Student: The target is a PBZ-type domain-containing protein from Panheteroptera.

Target sequence: MEKSDKLDCKYGANCYQKNPQHHQKYKHPERHDETDSSPKRARTDGEGLECRHDTSKEIEDRIEIEKLPSDPKEKIKSLFLLDMPQDFFDFFEFCRTLSTKPKKALAAVGLHLVGPFDVLDGELKDCTKEEALRHYRYFYDPPEFQTVLKGLDKTGEHYGYYRDDPQEPPCFVGYNEAEKGCTITIVAENLFGALNYHLEKIKKTADPFKKMQIQKIQTSLSKKAKTDQIKLEEVTPEIRKRRSHIVTKTFHGAGIVVPYDKKTQLGYRELAMNDKDLKKVLKTLCNADSESERTSGWSQLQPVITFSNIACDEYDFGTSLELGINLFCQGAEILHKTAIQQLTTAYALLNRREFIDIIKAHLAHRTKNLSELNTIAL

Starting minibinder: MEEELRRILEAYYERRREIMEAYYALLEGGPEASLRELMVVRRELYEAYRRAAEEVMEVIRRYQR

Structure prediction before any mutation:
Amino acid sequence: MEKSDKLDCKYGANCYQKNPQHHQKYKHPERHDETDSSPKRARTDGEGLECRHDTSKEIEDRIEIEKLPSDPKEKIKSLFLLDMPQDFFDFFEFCRTLSTKPKKALAAVGLHLVGPFDVLDGELKDCTKEEALRHYRYFYDPPEFQTVLKGLDKTGEHYGYYRDDPQEPPCFVGYNEAEKGCTITIVAENLFGALNYHLEKIKKTADPFKKMQIQKIQTSLSKKAKTDQIKLEEVTPEIRKRRSHIVTKTFHGAGIVVPYDKKTQLGYRELAMNDKDLKKVLKTLCNADSESERTSGWSQLQPVITFSNIACDEYDFGTSLELGINLFCQGAEILHKTAIQQLTTAYALLNRREFIDIIKAHLAHRTKNLSELNTIAL
Amino acid sequence: MEEELRRILEAYYERRREIMEAYYALLEGGPEASLRELMVVRRELYEAYRRAAEEVMEVIRRYQR
Repeated sequence: MEKSDKLDCKYGANCYQKNPQHHQKYKHPERHDETDSSPKRARTDGEGLECRHDTSKEIEDRIEIEKLPSDPKEKIKSLFLLDMPQDFFDFFEFCRTLSTKPKKALAAVGLHLVGPFDVLDGELKDCTKEEALRHYRYFYDPPEFQTVLKGLDKTGEHYGYYRDDPQEPPCFVGYNEAEKGCTITIVAENLFGALNYHLEKIKKTADPFKKMQIQKIQTSLSKKAKTDQIKLEEVTPEIRKRRSHIVTKTFHGAGIVVPYDKKTQLGYRELAMNDKDLKKVLKTLCNADSESERTSGWSQLQPVITFSNIACDEYDFGTSLELGINLFCQGAEILHKTAIQQLTTAYALLNRREFIDIIKAHLAHRTKNLSELNTIAL
Repeated sequence: MEEELRRILEAYYERRREIMEAYYALLEGGPEASLRELMVVRRELYEAYRRAAEEVMEVIRRYQR
């Protein structure tokens, strides 16, 4: 008997109906665990990913660069799983008008084009799928953040596209300083606006020679923006629109957007622990000097994990996403397994599966040492 | 602390099971369950969650000094 004979449920994926007769009579978008909503046991033993030693999987994931599509858009998608917005390509061409070496066109103002720009200009090495996904990913870069401009090495400053959903265009360009922490600052809607932000920032402390170099680029930028009607301001209508849809800011401050119904409050609920208390529990756990202290820290965190899993069973997927992002932002390796578990569940239920591949790749070889930043560029 | 947290979670799971049994009973009525009835069950689930979370936090704060 075909399931296509079923009537659509008027509640769709938001339906709380678990009655077998209802599900036999009405069709719904596929739900996780249709049998019941049992709490999922979190793993707290502090080990990394359970199957890290599978060499046969590593062989299956090999990428030969010369066998990738020749079209740059398709090559970028193959390597990094994400489509670039139009301003990415326009920005590269703008840099080409400034220098015969576009990736270094902004070196005088302390910026280099990196990440997916390495596909447009430069040579790439053969790699694994995981190595490609780690390309120019700084320590605090969540899956939503993709680095495209590198700044000063000593601070680890960099700019990246931020997108809430891997199937959608970026919402903004963010800024992070990897040496200072996880904070992501929203700086512009596009790369031209991000360049404008950067130039104004460095201008404040620049000597006269540097100010002249800045002004030369500012003049070219202003002309380009006027000609093509590019928004350079930090806060645009689209950025304000996203702000109204943020369910929580998270530790990095850029917030998360999930499907959310304000009437029913379906899609997100508060974590069992507020940010202050959660940070205190994580400090205790991550700084533990004894097995007793470590066990106490895990015992305090475990209810937050348990309630987050229950929230997901009740269709509040944003709650597990928040917890996973916050654990990632704290950064301690002892949290990686729990962060991946929360993020994998949330991203799968939100249909953001590319971010699962990205977070697993990142946390498998996460480095805080900026001189060892992962790259597939030669 | 673990014993206190365990008792809170056990009470919460029991309460949640009761609410879910009522929810499954509504689902046995097929399409006749109204959006209003389903929203009441969701509110009860959320309130049980919030109460348990508050009790957990009271215990944890005592142990954090």

Tutor: All structures and binding outcomes here are predictions from modeled complexes, not measurements.

Student: The first step puts methionine in place of the binder's Gln64, a loop residue that touches target Lys280 and hydrogen-bonds to target Gln300. By your best estimate, does it strengthen, weaken or preserve binding?

Tutor: Strengthens, by this prediction, so it is carried forward. Met64 gives up the hydrogen bond but lies against target Met273, Asp277 and Lys280. The binder shifts, and its Ile60 also reaches Met273. A flexible, nonpolar side chain probably suits this patch better than an amide.

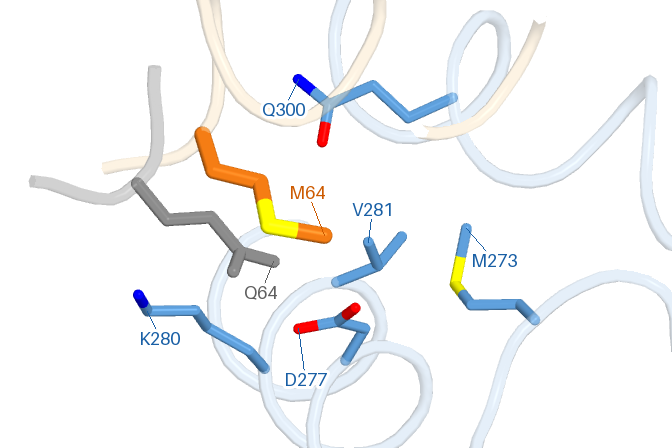
Methionine (orange) in place of Gln64 (gray), with target residues in blue, including Met273, Asp277 and Lys280. Only one of the repeated predictions is pictured each time, with dashes for its possible hydrogen bonds; the text follows the consensus of the predictions, so the two can differ.

Student: Ala52, on the binder's second helix, rests against target Phe307. Tell me whether tryptophan in its place affects binding.

Tutor: It seems to: predicted binding weakens, so alanine stays. Tryptophan still meets only Phe307, while binder Arg42 loses its hydrogen bond to the backbone of target Thr264. The bulky ring may fit poorly where a methyl group suffices.

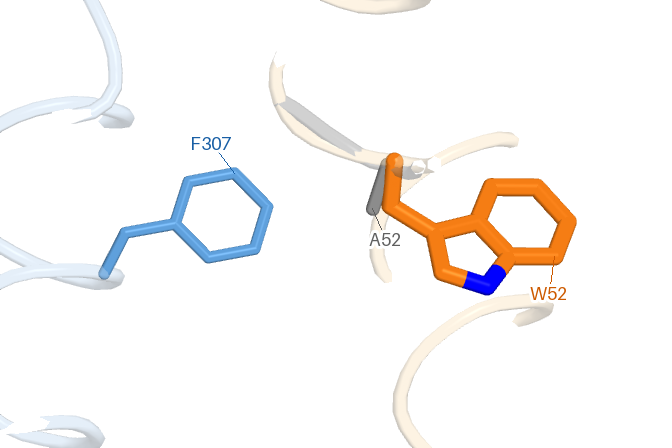
Tryptophan in place of Ala52, beside target Phe307.

Student: Arg16, on the binder's first helix, touches target Ile310 and forms a salt bridge with target Glu314. Claim: glutamate in its place improves on the best design so far. Agree or disagree?

Tutor: Disagree; it is predicted to bind far worse and is dropped. The salt bridge gives way to two neighboring negative charges, which likely repel. The binder shifts, gaining some contacts but losing those of its Tyr12 with target Phe307 and its Leu45 with Glu314.

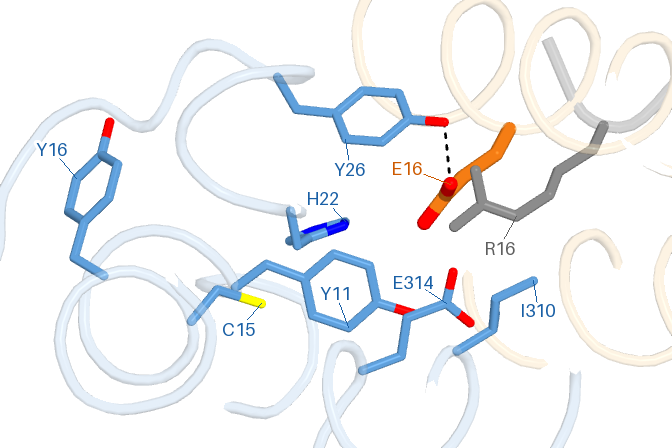
Glutamate in place of Arg16, with target residues including Ile310 and Glu314.

Student: Next come lysine in place of Leu5, phenylalanine in place of Arg16 and alanine in place of Arg61. Leu5 grazes target Ser299 and Pro303, while the arginines pair with target Glu314 and Asp277, respectively. Would this variant outcompete the best design so far?

Tutor: No, it is predicted to lose by a wide margin and is discarded. It has no reliable modeled placement, so its contacts are unknown. Removing both salt bridges could be responsible, but no single replacement can be blamed.

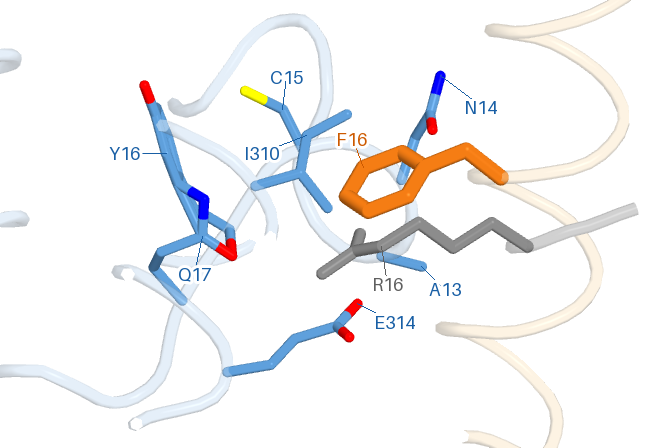
Phenylalanine in place of Arg16, overlaid on the earlier pose, with target residues including Ile310 and Glu314.

Student: Consider tyrosine in place of Glu28, arginine in place of Leu45 and tryptophan in place of Ala52. Glu28 has no lasting partner, Leu45 touches target Glu314, and Ala52 touches target Phe307. Do you estimate stronger, weaker or preserved binding?

Tutor: Much weaker, by this prediction, so none is kept. In a shifted pose, Arg45 forms a salt bridge with Glu314, Trp52 meets Phe307, and Tyr28 stays free. Tryptophan was unfavorable alone and may contribute, but the contacts don't explain so large a drop.

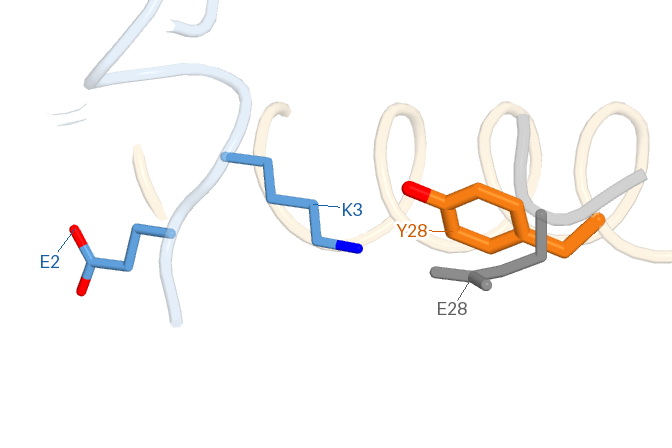
Tyrosine in place of Glu28, with target Glu2 and Lys3.

Student: Tyr24, on the binder's first helix, leans on target Lys18. Does glutamine in its place affect binding?

Tutor: It doesn't appear to in the prediction, and tyrosine stays. The binder shifts and glutamine finds no regular partner, suggesting that the Lys18 contact matters little.

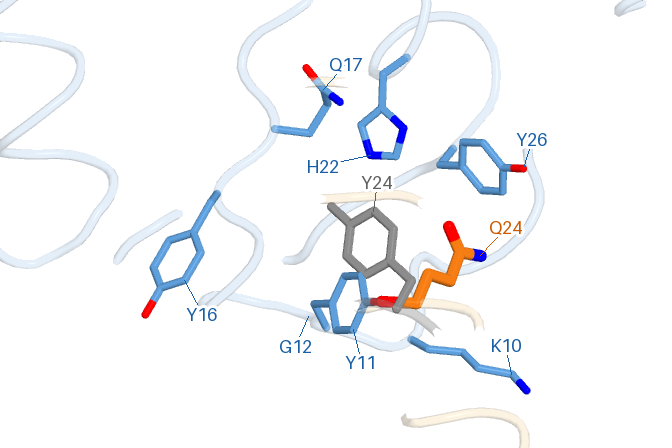
Glutamine in place of Tyr24, with target residues including Tyr16 and Gln17.

Student: Tyr63, late in the binder's second helix, brushes target Gln300. Claim: histidine in its place makes a better binder. Agree or disagree?

Tutor: Disagree; predicted binding is about equal, so tyrosine remains. Histidine brushes Gln300 too, so perhaps either ring serves. The pose moves and binder Tyr49 loses its hydrogen bond to the backbone of target Glu270, at no evident cost.

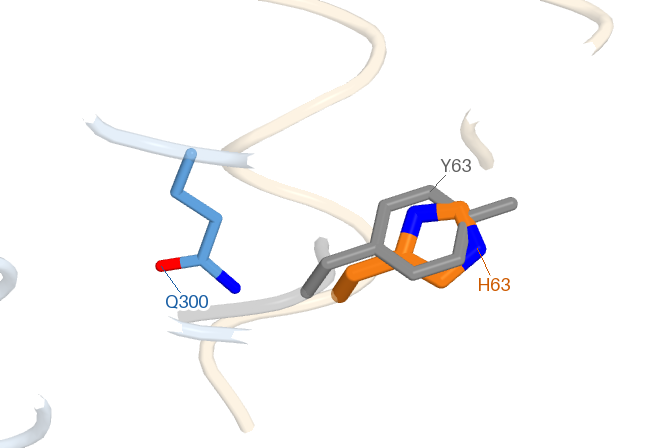
Histidine in place of Tyr63, near target Gln300.

Student: Met20, on the binder's first helix, has no consistent target contact. Would a variant with lysine in its place outcompete the best design so far?

Tutor: Yes, the prediction is that it would, and lysine is carried forward. Lys20 only just reaches target Asp313, but binder Arg16 gains a salt bridge there. Binder Tyr49 now touches target Ile310 and moves its hydrogen bond along the target backbone from Glu270 to Phe307. Extra positive charge plausibly suits this acidic patch.

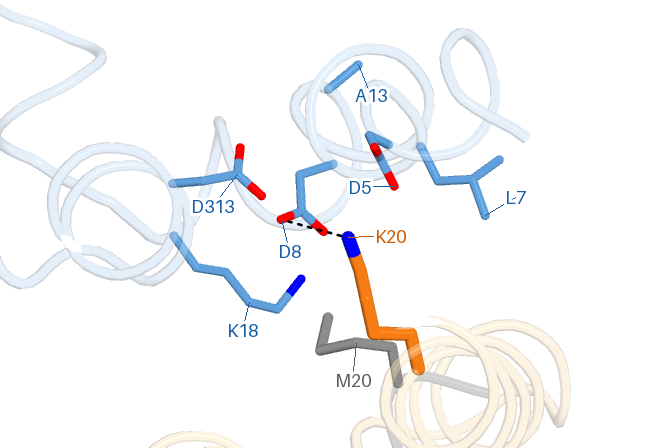
Lysine in place of Met20, with target residues including Lys18 and Asp313.

Student: Now take phenylalanine in place of Leu9, phenylalanine in place of Tyr23 and glutamine in place of Leu27, all on the first helix. Leu9 touches target Phe307, and the others skim target Cys15. Is binding strengthened, weakened or preserved?

Tutor: Strengthened, by this prediction, and all three are kept. Phe9 spreads across target Pro303, Thr306 and Phe307, while Phe23 and Gln27 have no stable contacts. As the binder shifts, its Met64 reaches target Val281 and its Tyr63 backbone hydrogen-bonds to target Gln300, though its Tyr13 leaves target Ile310. The broader packing of Phe9 is a plausible reason, but this step doesn't isolate it.

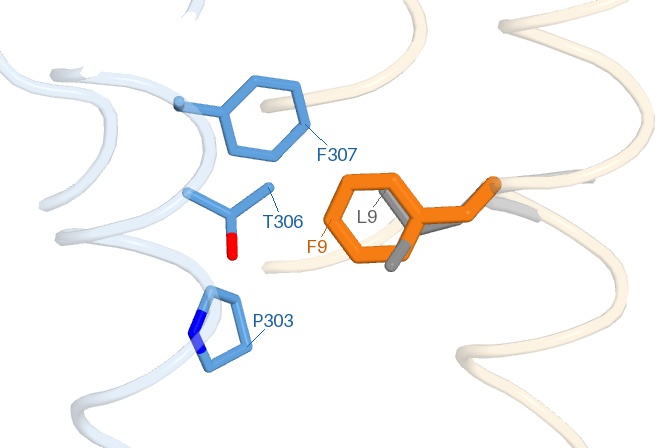
Phenylalanine in place of Leu9, with target Pro303, Thr306 and Phe307.

Student: What about asparagine in place of Arg16, arginine in place of Leu45 and tryptophan in place of Met57? Arg16 pairs with target Asp313 and Glu314, Leu45 touches Glu314, and Met57 lies against target Ala272 and Met273. Tell me whether binding is affected.

Tutor: It seems to be: predicted binding weakens greatly, and the set is dropped. No trustworthy pose emerges. Asparagine cannot form the salt bridges of Arg16, which may matter, though the two larger side chains could also interfere.

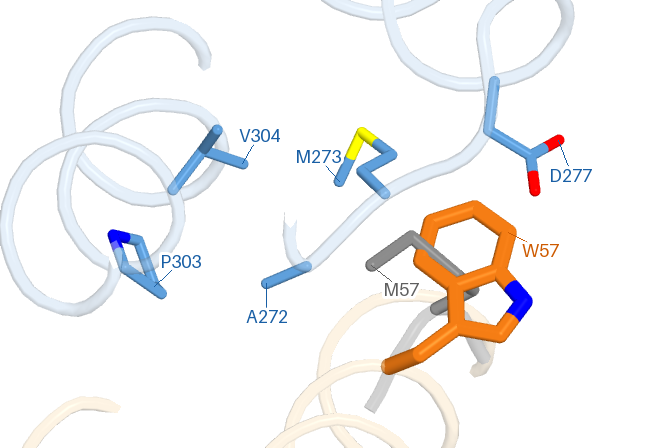
Tryptophan in place of Met57, with target residues including Ala272, Met273 and Asp277.

Student: Ala33 sits in a binder loop without a regular target partner. Claim: valine in its place beats the best design so far. Agree or disagree?

Tutor: Disagree; they are predicted to be about equal, so alanine stays. Valine finds no partner either, which probably explains the tie. The pose shifts and binder Lys20 loses the salt bridge it has by now formed with target Asp313, without apparent penalty.

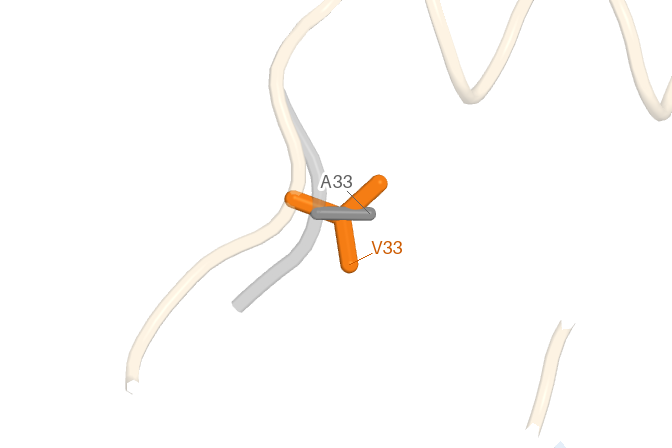
Valine in place of Ala33, with no target residue near enough to show.

Student: Tyr49, on the binder's second helix, nestles among target Arg269, Phe307, Ile310 and Ala311 and hydrogen-bonds to the Phe307 backbone. Would a variant with phenylalanine in its place outcompete the best design so far?

Tutor: Plausibly not; they look evenly matched in the prediction, and tyrosine remains. Phenylalanine loses the hydrogen bond but keeps the same neighbors, while binder Lys20 meets target Tyr16 in a shifted pose. The ring seems to matter more than its hydroxyl.

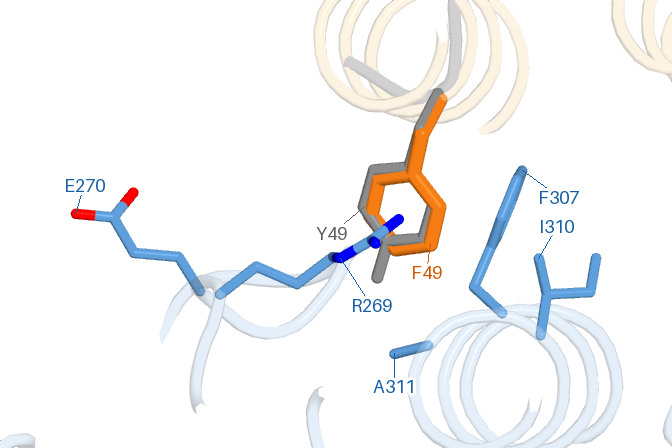
Phenylalanine in place of Tyr49, with target residues including Arg269, Phe307 and Ile310.

Student: Arg65, at the binder's tail, has no persistent target contact. Would you estimate that glutamine in its place strengthens, weakens or preserves binding?

Tutor: Preserves it, by this prediction, and arginine stays. Glutamine is likewise unengaged, so the position probably contributes little. With a shift, binder Tyr13 regains target Ile310 and binder Lys20 loses its bridge to target Asp313.

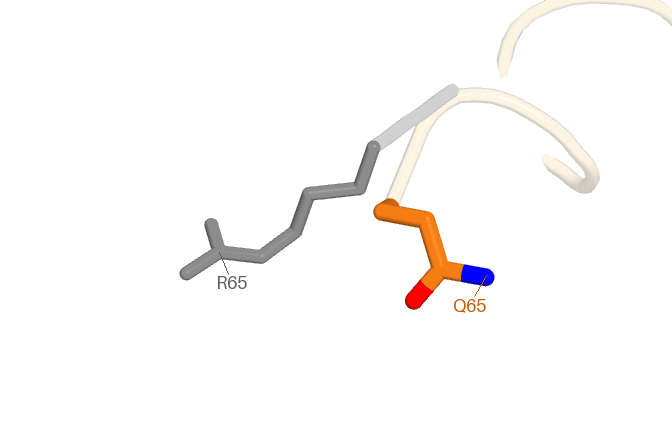
Glutamine in place of Arg65, with no target residue close enough to draw.

Student: Glu2, early in the binder's first helix, hydrogen-bonds to target Ser299. Tell me whether aspartate in its place affects binding.

Tutor: It isn't predicted to, so glutamate remains. The shorter aspartate only grazes Ser299, the pose shifts, and binder Lys20 again loses its salt bridge. Neither interaction looks essential.

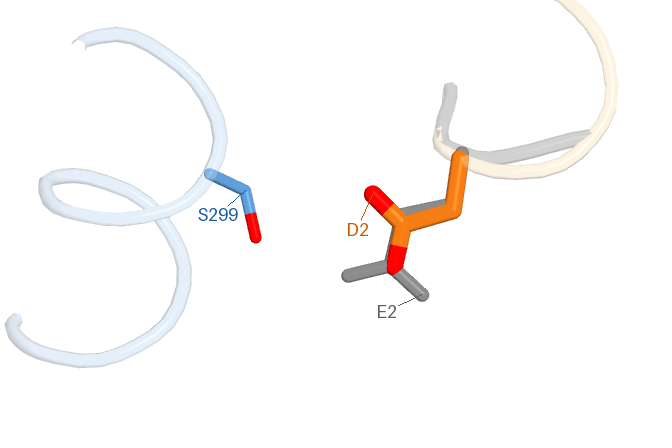
Aspartate in place of Glu2, near target Ser299.

Student: Which design is best overall?

Tutor: The one carrying Phe9, Lys20, Phe23, Gln27 and Met64. Its interface is modeled with confidence, and it is predicted to bind far better than the starting design.

Its sequence: MEEELRRIFEAYYERRREIKEAFYALQEGGPEASLRELMVVRRELYEAYRRAAEEVMEVIRRYMR

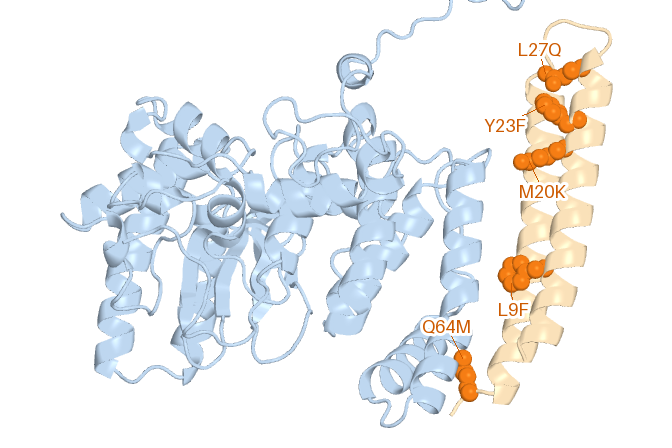
The final complex, with the target pale blue, the binder pale orange and the side chains that differ from the start as orange spheres.

Student: What does this target want from a binder?

Tutor: The predictions favor nonpolar cover for the target helix bearing Pro303, Phe307 and Ile310. The binder supplies aromatic rings at 9, 12 and 49, small alanines at 52 and 53, and aliphatic Val56 and Ile60. Its methionines at 57 and 64 extend that cover toward target Met273 and Val281.

They also favor positive charge facing target Asp313 and Glu314, from binder Arg16 and Lys20, although the lysine's own salt bridge seems dispensable. Binder Arg42 and Arg61 pair with target Asp316 and Asp277, respectively, but no step isolates their value. Binder positions 2, 24, 33, 63 and 65 tolerate the replacements tried.

The predictions disfavor tryptophan at 52 and negative charge at 16. Every variant lacking Arg16 or carrying Arg45 is predicted to bind far worse, though mostly alongside other replacements, so the safer choices are arginine at 16 and leucine at 45.